# A minibinder against the Deinococci ribonuclease P protein

The protein component of ribonuclease P from Deinococci presents a mixed chemical problem. Its surface is rich in arginine and lysine, yet these charges surround hydrophobic patches and a β-strand edge with exposed backbone groups. The starting binder, 66 residues long, lays its first helix across one face and pairs a strand with that edge.

All structures and binding outcomes here are predictions, with no measured affinities behind them.

Target: MLLGSLKGDYAFRRLQKGQAGYSKYLSVRWRGDQEGRIRVGIIVTKKLGKAVKRNLVRRRLLEALRALLREVNFMQGALFKKMPSFSLLIIARPEAVQATYKELEQSLRHALIRAKLIQ

Starting binder: QEVSATLRRVNLRAVREMIKEQIIHDAEQAGTPEAIAEAEKEVAEMDEEEDDGIESVLYSLPPPSQ

Backbone model:
């Protein structure tokens, strides 16, 4: 269990030292594991805006991520791979509230490429 | 289709450090003394103990296989 313990803090510190990518509206960090699933954390601060706007940004990023992972897994899944297994943290900058969905998706794609999670 | 979301405060310190890294990275990209000084001030203010407005939501996604 990674939650509510020192082991939980250790897991996030491993993400801090993992592969990182920065882009216009966000940054990402990720690290592979053996759990056979994808865990995603989406971080916003109150500087980004009111709760409704923060929730909108989180939803858009999650939807963009799901779309991107379908695209990536199509290329990898056609060839043989085990299911993807990693933890991913997306940290939205305050200005992400002003981005369109397409801008967020492109920013997420760029960050994930820079973090070497996707091609 | 099963996406569960949980609002959590686990590892707030590690998350704060990663947000600080983002702020400093952005100031270094701007490259001006003013941007760096403002970033250092913002980073220092994040060490205060109030609820800092950091929200993390954790998702567990199903594999994207068809």
């Amino acid at each position: 269990m990674l939650l509510g313990s020192l082991k939980g803090d250790y897991a996030f510190r491993r993400l801090q030292k993992g592969q990182a990518g920065y882009s216009k509206y966000l940054s990402v960090r990720w690290r592979g594991d053996q759990e056979g699933r994808i865990r995603v954390g989406i971080i916003v601060t109150k500087k980004l805006g009111k709760a409704v706007k923060r929730n909108l940004v989180r939803r858009r990023l999650l939807e963009a991520l799901r779309a991107l992972l379908r695209e990536v897994n199509f290329m990898q899944g056609a060839l043989f791979k085990k299911m993807p297994s990693f933890s991913l943290l997306i940290i939205a900058r305050p200005e992400a509230v002003q981005a369109t969905y397409k801008e967020l998706e492109q920013s997420l794609r760029h960050a994930l490429i820079r973090a070497k999670l996707i091609q | 289709q099963e996406v569960s979301a949980t609002l959590r405060r686990v590892n707030l310190r590690a998350v704060r450090e990663m947000i600080k890294e983002q702020i400093i990275h952005d100031a270094e990209q701007a490259g001006t003394p003013e941007a760096i000084a403002e970033a250092e001030k913002e980073v220092a203010e994040m060490d205060e103990e109030e609820d800092d407005g950091i929200e993390s939501v954790l998702y567990s996604l199903p594999p994207p296989s068809q």

Each trial changes the parent, meaning the best design up to that point, and is compared with it. Changes always refer to binder residues.

## The start of the first helix

Trial 1 makes A5I, where the alanine has no stable contact with the target. The predicted binding outcome, relative to the parent, is a wash. Isoleucine finds no partner either, so its added hydrophobic surface probably goes unused.

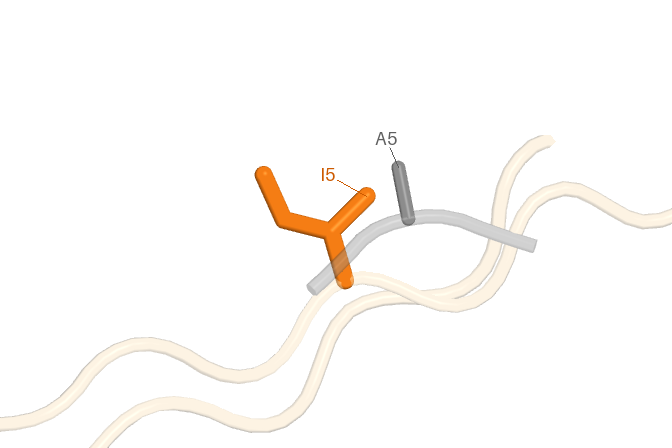
A5I, with no target residue near enough to draw; close-ups show old side chains in gray, new ones in orange and target residues in blue. In every panel, a dashed line is a polar contact in that particular model; a bond that most other predictions lack is treated as absent in the text.

Trial 2 makes V10F, replacing a valine that only grazes target F12. In the model, this does not appreciably alter binding. The new ring does rest against F12, but apparently adds too little to matter, and the parent stays.

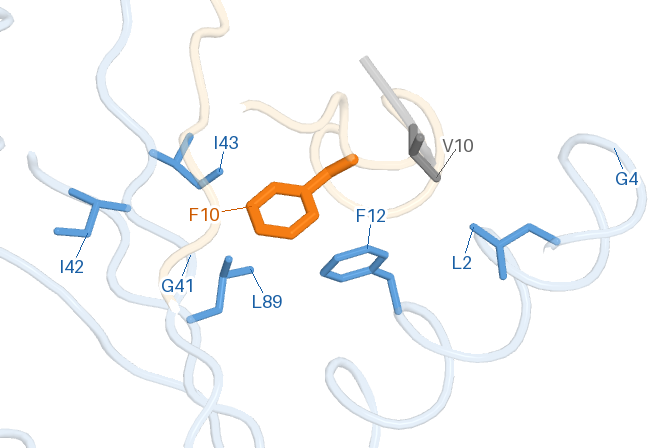
V10F near target F12, I43 and L89.

## The paired strand and the second helix

Trial 3 combines E42P and Y59F. In the second helix, E42 forms a salt bridge with target K47. In the strand, Y59 makes a backbone hydrogen bond to target V40 and lies against V40, I42 and L62. The expectation is that the pair weakens binding, so it is dropped. The binder shifts, losing the salt bridge and its backbone bonds to target V40, V44 and K46, although F59 still meets I42 and L62. Proline may distort the helix, but the effects of the two changes cannot be separated.

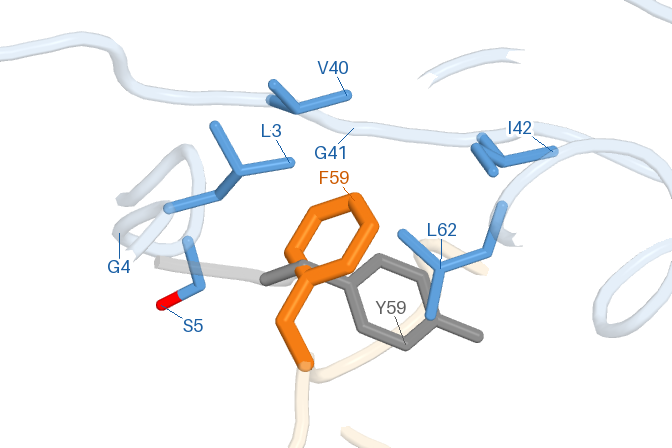
Y59F near target V40, I42 and L62.

Trial 4 makes S56V in the strand, where serine lightly brushes target I42 and I43. Introduced into this binder, it is predicted to improve binding, and the variant becomes the parent. Valine settles against target I43. Being β-branched and nonpolar, it probably suits both the strand conformation and this hydrophobic surface. The gain comes even though binder V15 leaves I43 and backbone bonds to target V44 and K46 are lost.

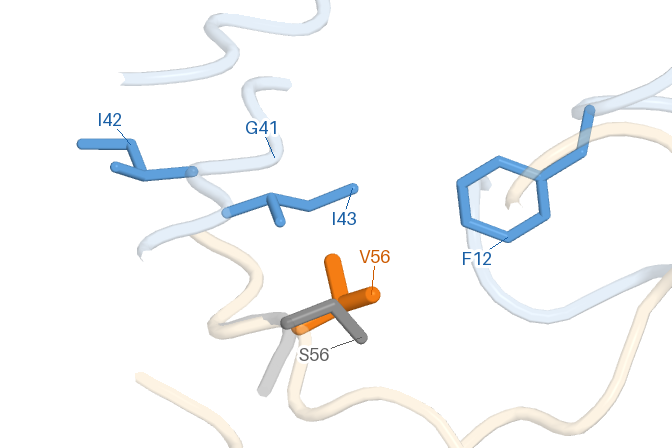
S56V near target F12, I42 and I43.

Trial 5 makes S60F, further along the strand, where serine has only marginal contact with target I38 and R39. With this change, predicted binding is comparable, and serine stays. The ring lies against target R37 and R39. Aromatic rings can pair well with arginine, but these flexible side chains may offer little burial.

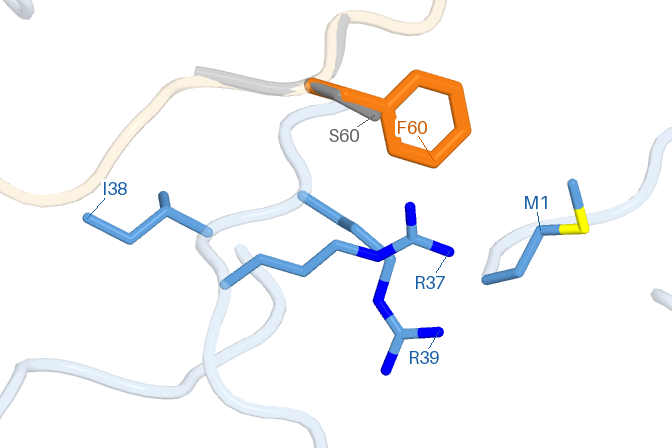
S60F near target R37, I38 and R39.

Trial 6 makes V57Y. The valine bonds through its backbone to target I42 and touches target R58. In predicted binding, the variant is improved, and it becomes the parent. Tyrosine keeps those contacts and also reaches target V44, plausibly because its broad ring can span a nonpolar side chain and the arginine's long stem. Other contacts rearrange too: binder V15 regains target I43, while binder V3 leaves target R66.

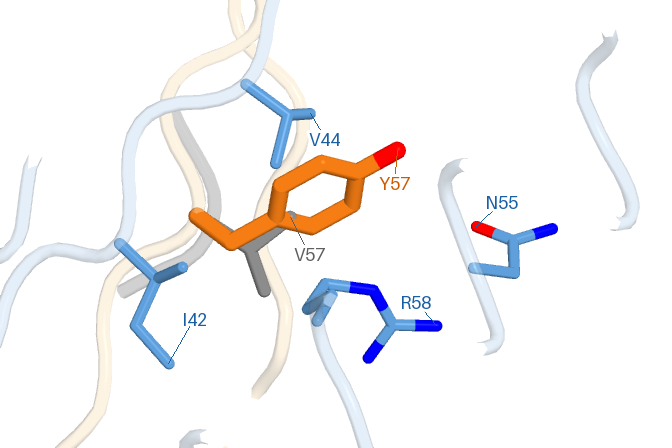
V57Y near target I42, V44, N55 and R58.

Trial 7 makes E42L, at the glutamate that pairs with target K47. Against the parent, the computed outcome is a wash, so glutamate stays. Leucine hardly reaches the lysine. The salt bridge therefore seems dispensable, as solvent-exposed ion pairs often are.

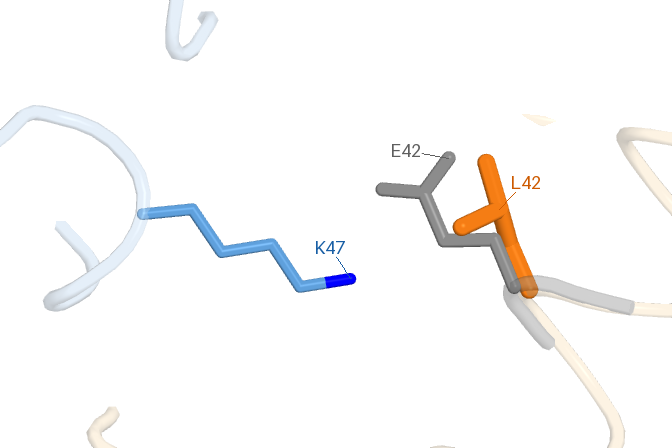
E42L near target K47.

## The first helix and the loop before the strand

Trial 8 makes A5L, at the alanine that still has no lasting target contact. The change is not predicted to alter binding and is not kept. Like isoleucine, leucine finds no steady partner, which suggests that position 5 lies outside the working interface.

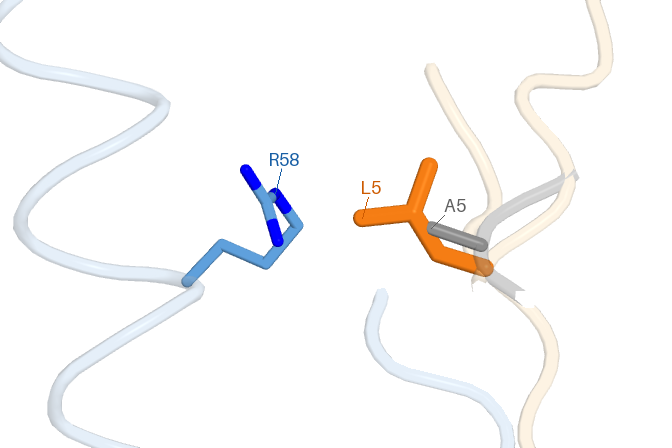
A5L with target R58.

Trial 9 combines V10D in the first helix with G53M in the loop. V10 grazes target L6, and G53 makes a backbone hydrogen bond to target K46. The expectation is that the pair strengthens binding, and both changes enter the parent. Methionine keeps the backbone bond and adds side-chain contact with K46. Nearby, binder D52 gains a hydrogen bond to K46 and binder E49 a salt bridge with K47, while binder N11 meets target F12. D10 sits near target D9, a like-charge pairing that would normally be unfavorable. A better-seated loop is a plausible explanation, but neither change is tested alone.

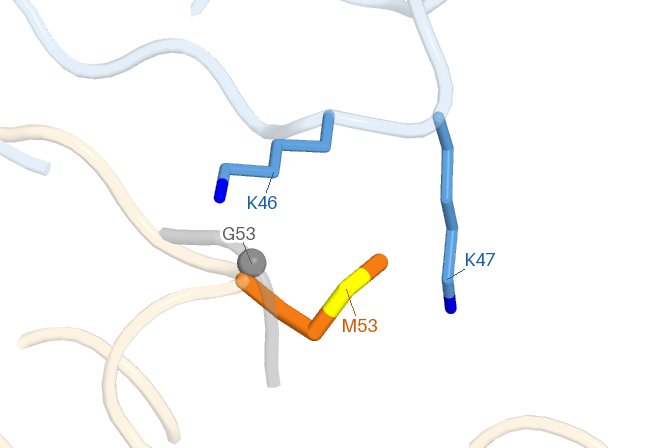
G53M near target K46 and K47.

## Around target F12 and R29

Trial 10 combines A14G in the first helix with V56I in the strand. Both old residues touch target F12, and V56 also touches target I43. Together, the changes are predicted to impair binding, and they are discarded. Isoleucine keeps valine's partners, while glycine trades F12 for a backbone hydrogen bond to target D9. Binder N11 also leaves F12, and binder D52 loses its salt bridge with target K46. Glycine may destabilize the helix, or isoleucine may crowd the site.

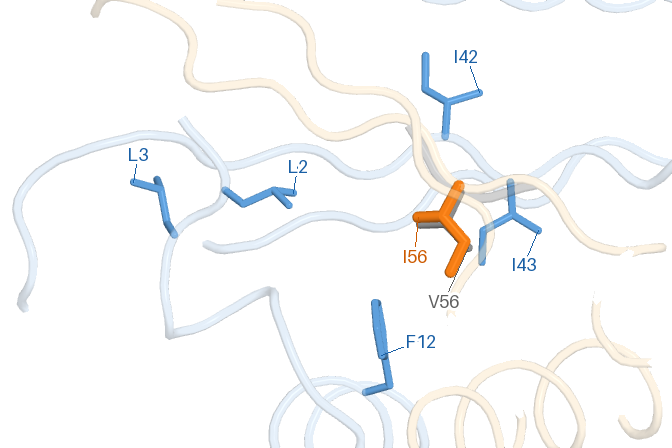
V56I near target F12, I42 and I43.

Trial 11 combines E21Q and V56L. E21, in the first helix, forms a salt bridge with target R29, and V56 lies against target F12 and I43. With these changes, predicted binding is poorer, so the parent stands. Glutamine reduces the salt bridge to a hydrogen bond. Leucine keeps F12 and I43 and adds target G41, but neighboring binder L58 loses target L6. Either the lost charge or leucine's bulk and weaker strand preference could be responsible.

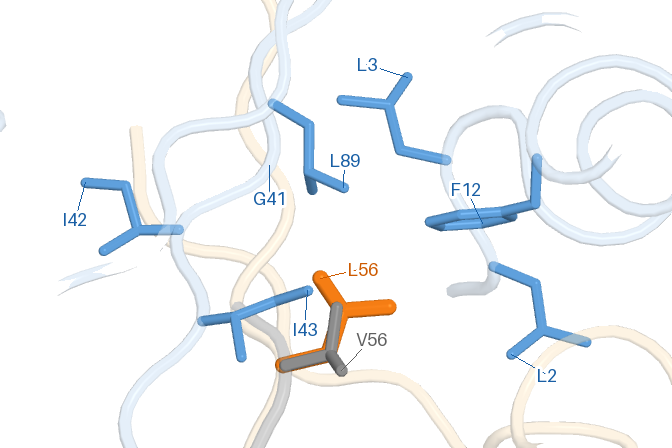
V56L near target F12, G41 and I43.

## The far end of the strand

Trial 12 combines Y59T and S60D. Y59 has its backbone bond to target V40, touches I42 and L62, and hydrogen-bonds to target R58. S60 just brushes target R37 and I38. In predicted binding, the variant is essentially unchanged, and it is not adopted. Threonine keeps the backbone bond and L62 but gives up I42 and R58, while aspartate forms a salt bridge with R37. The tyrosine ring may be dispensable, or the new bridge may offset its loss.

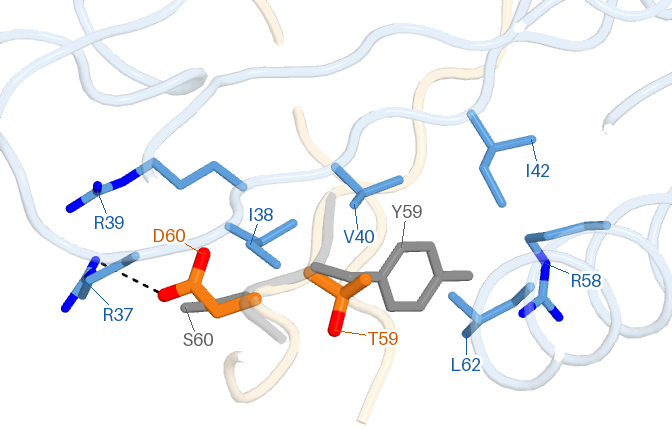
Y59T and S60D near target R37, V40, I42, R58 and L62.

## The helices and the loop

Trial 13 combines L7I and E42F. L7, in the first helix, lies against target D9, and E42 pairs with target K47. The computed outcome against the parent is a loss, and neither change is kept. I7 contacts target F12 instead, and F42 scarcely reaches K47. In the loop, binder E50 replaces E49 as a partner for K47, and binder D52 loses its bonds to target K46. Since E42L was tolerated earlier, this loop rearrangement seems a likelier cause than the missing E42 bridge, though which change drives it is unclear.

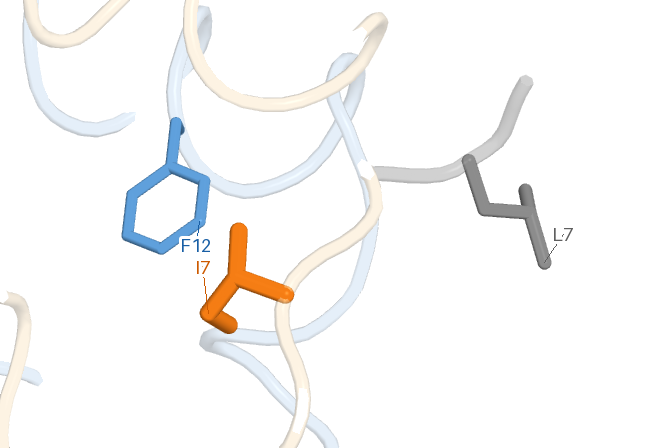
L7I near target F12, with the old binder laid onto the new pose.

Trial 14 makes A14V, where alanine sits against target F12. In the model, this does not alter binding, and alanine stays. Valine touches target D9, R13 and Q16 as well as F12. These added neighbors are polar, so a larger hydrophobic group probably gains little from them.

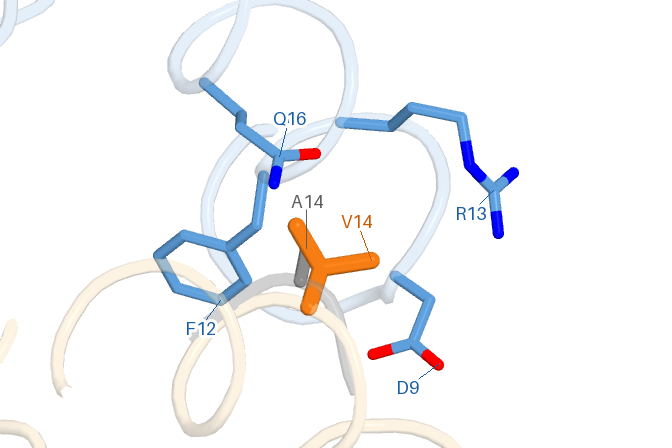
A14V near target D9, F12, R13 and Q16.

Trial 15 combines N11G and D52E. N11 rests on target F12, while D52 holds target K46 through a backbone hydrogen bond and a salt bridge. The pair is expected to leave binding about the same and is not carried forward. Glycine only skims target G8, D9 and F12, and glutamate largely loses K46. The contacts do not explain this tolerance, which cautions against blaming earlier losses on D52 alone.

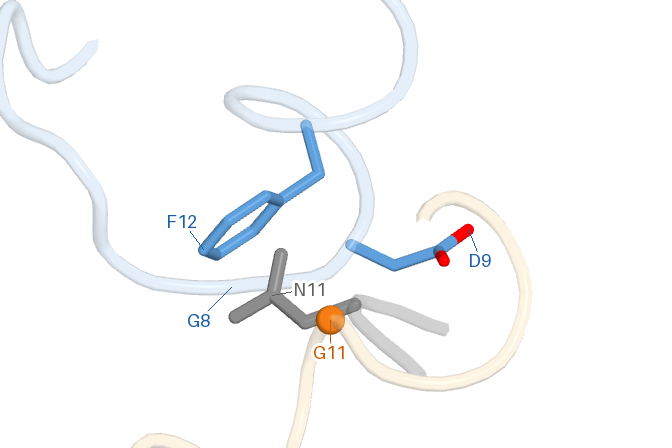
N11G near target G8, D9 and F12.

Trial 16 makes N11D, again at the asparagine beside target F12. Introduced alone, it has no clear effect on predicted binding, and asparagine stays. Aspartate has nearly the same shape and keeps the contact, suggesting that the amide group is not important here.

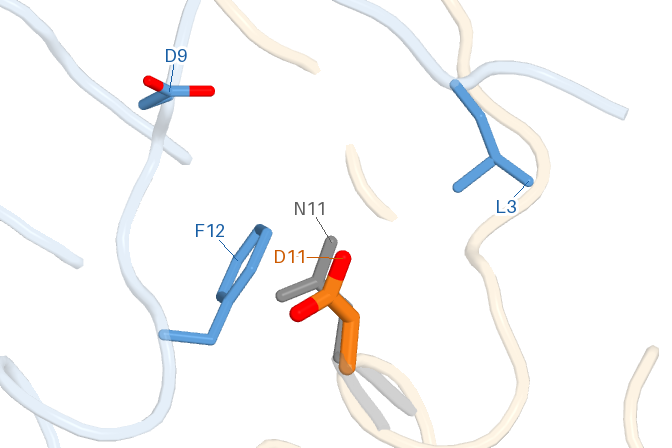
N11D near target L3, D9 and F12.

## The edges of the interface

Trial 17 makes S60D alone, at the serine that skims target R37 and I38. With this change, binding is predicted to be comparable, and the parent stays. Aspartate pairs with R37 and touches target L3, while binder D52 loses its salt bridge with target K46. The lack of a net gain suggests that Y59T was tolerated in its own right in trial 12.

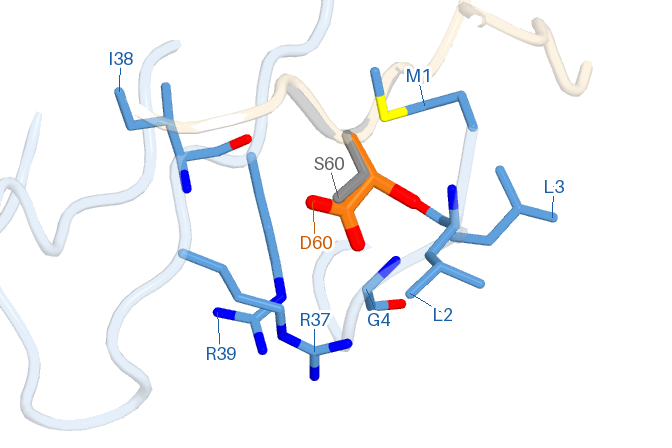
S60D near target L3, R37, I38 and R39.

Trial 18 makes H25Y in the first helix, where histidine lies against target Y22. In predicted binding, the variant is unchanged, and histidine stays. Tyrosine meets the same partner and no other, so either ring appears to serve.

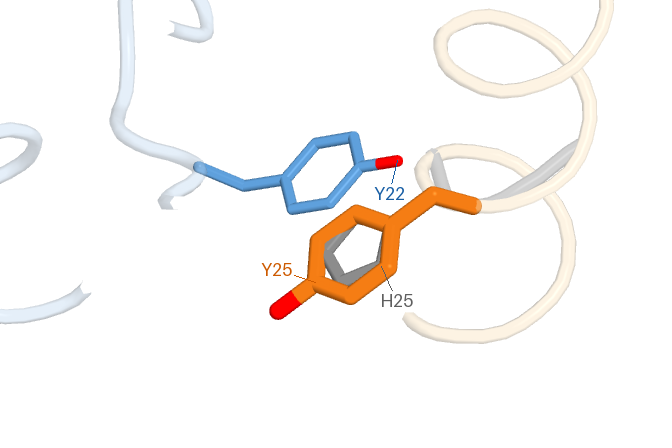
H25Y near target Y22.

## The resulting interface

The best design is the one from trial 9, carrying V10D, G53M, S56V and V57Y. Its interface is confidently modelled, and its predicted binding is far better than that of the starting binder.

Final binder: QEVSATLRRDNLRAVREMIKEQIIHDAEQAGTPEAIAEAEKEVAEMDEEEDDMIEVYLYSLPPPSQ

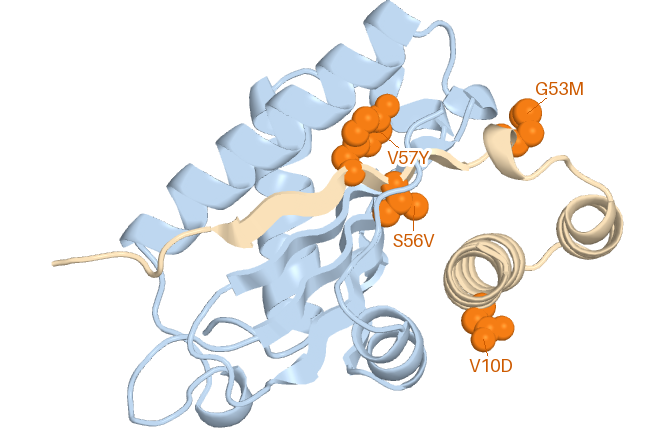
The final complex, with the target in pale blue, the binder in pale orange and side chains that differ from the start as orange spheres.

## What the target wants

The predictions favor a strand that pairs through binder positions 55, 57, 59 and 61 with the backbone of target V44, I42, V40 and I38. The clearest side-chain preferences are a compact, β-branched valine at 56, against target F12 and I43, and tyrosine at 57, beside target R58. Methionine at 53, against target K46, is favored in combination with D10.

On the first helix, nonpolar A14 and V15 cover target F12, M18 reaches L89, Q22 hydrogen-bonds to S27 and I91, and acidic E21 and D26 meet R29 and R93. Past the strand, binder L61, P63 and P64 cover a patch that includes target L65, L69 and P84. Most of these binder positions were never varied, so their roles are inferred from the structure.

Extra bulk at binder positions 5, 10, 14, 25 and 60 brings no predicted gain, nor does an added salt bridge to target R37. The combinations to avoid are E42P with Y59F, L7I with E42F, and a larger residue at 56 with either A14G or E21Q. Overall, the predictions favor well-fitted side chains on the paired strand over more contacts around the rim.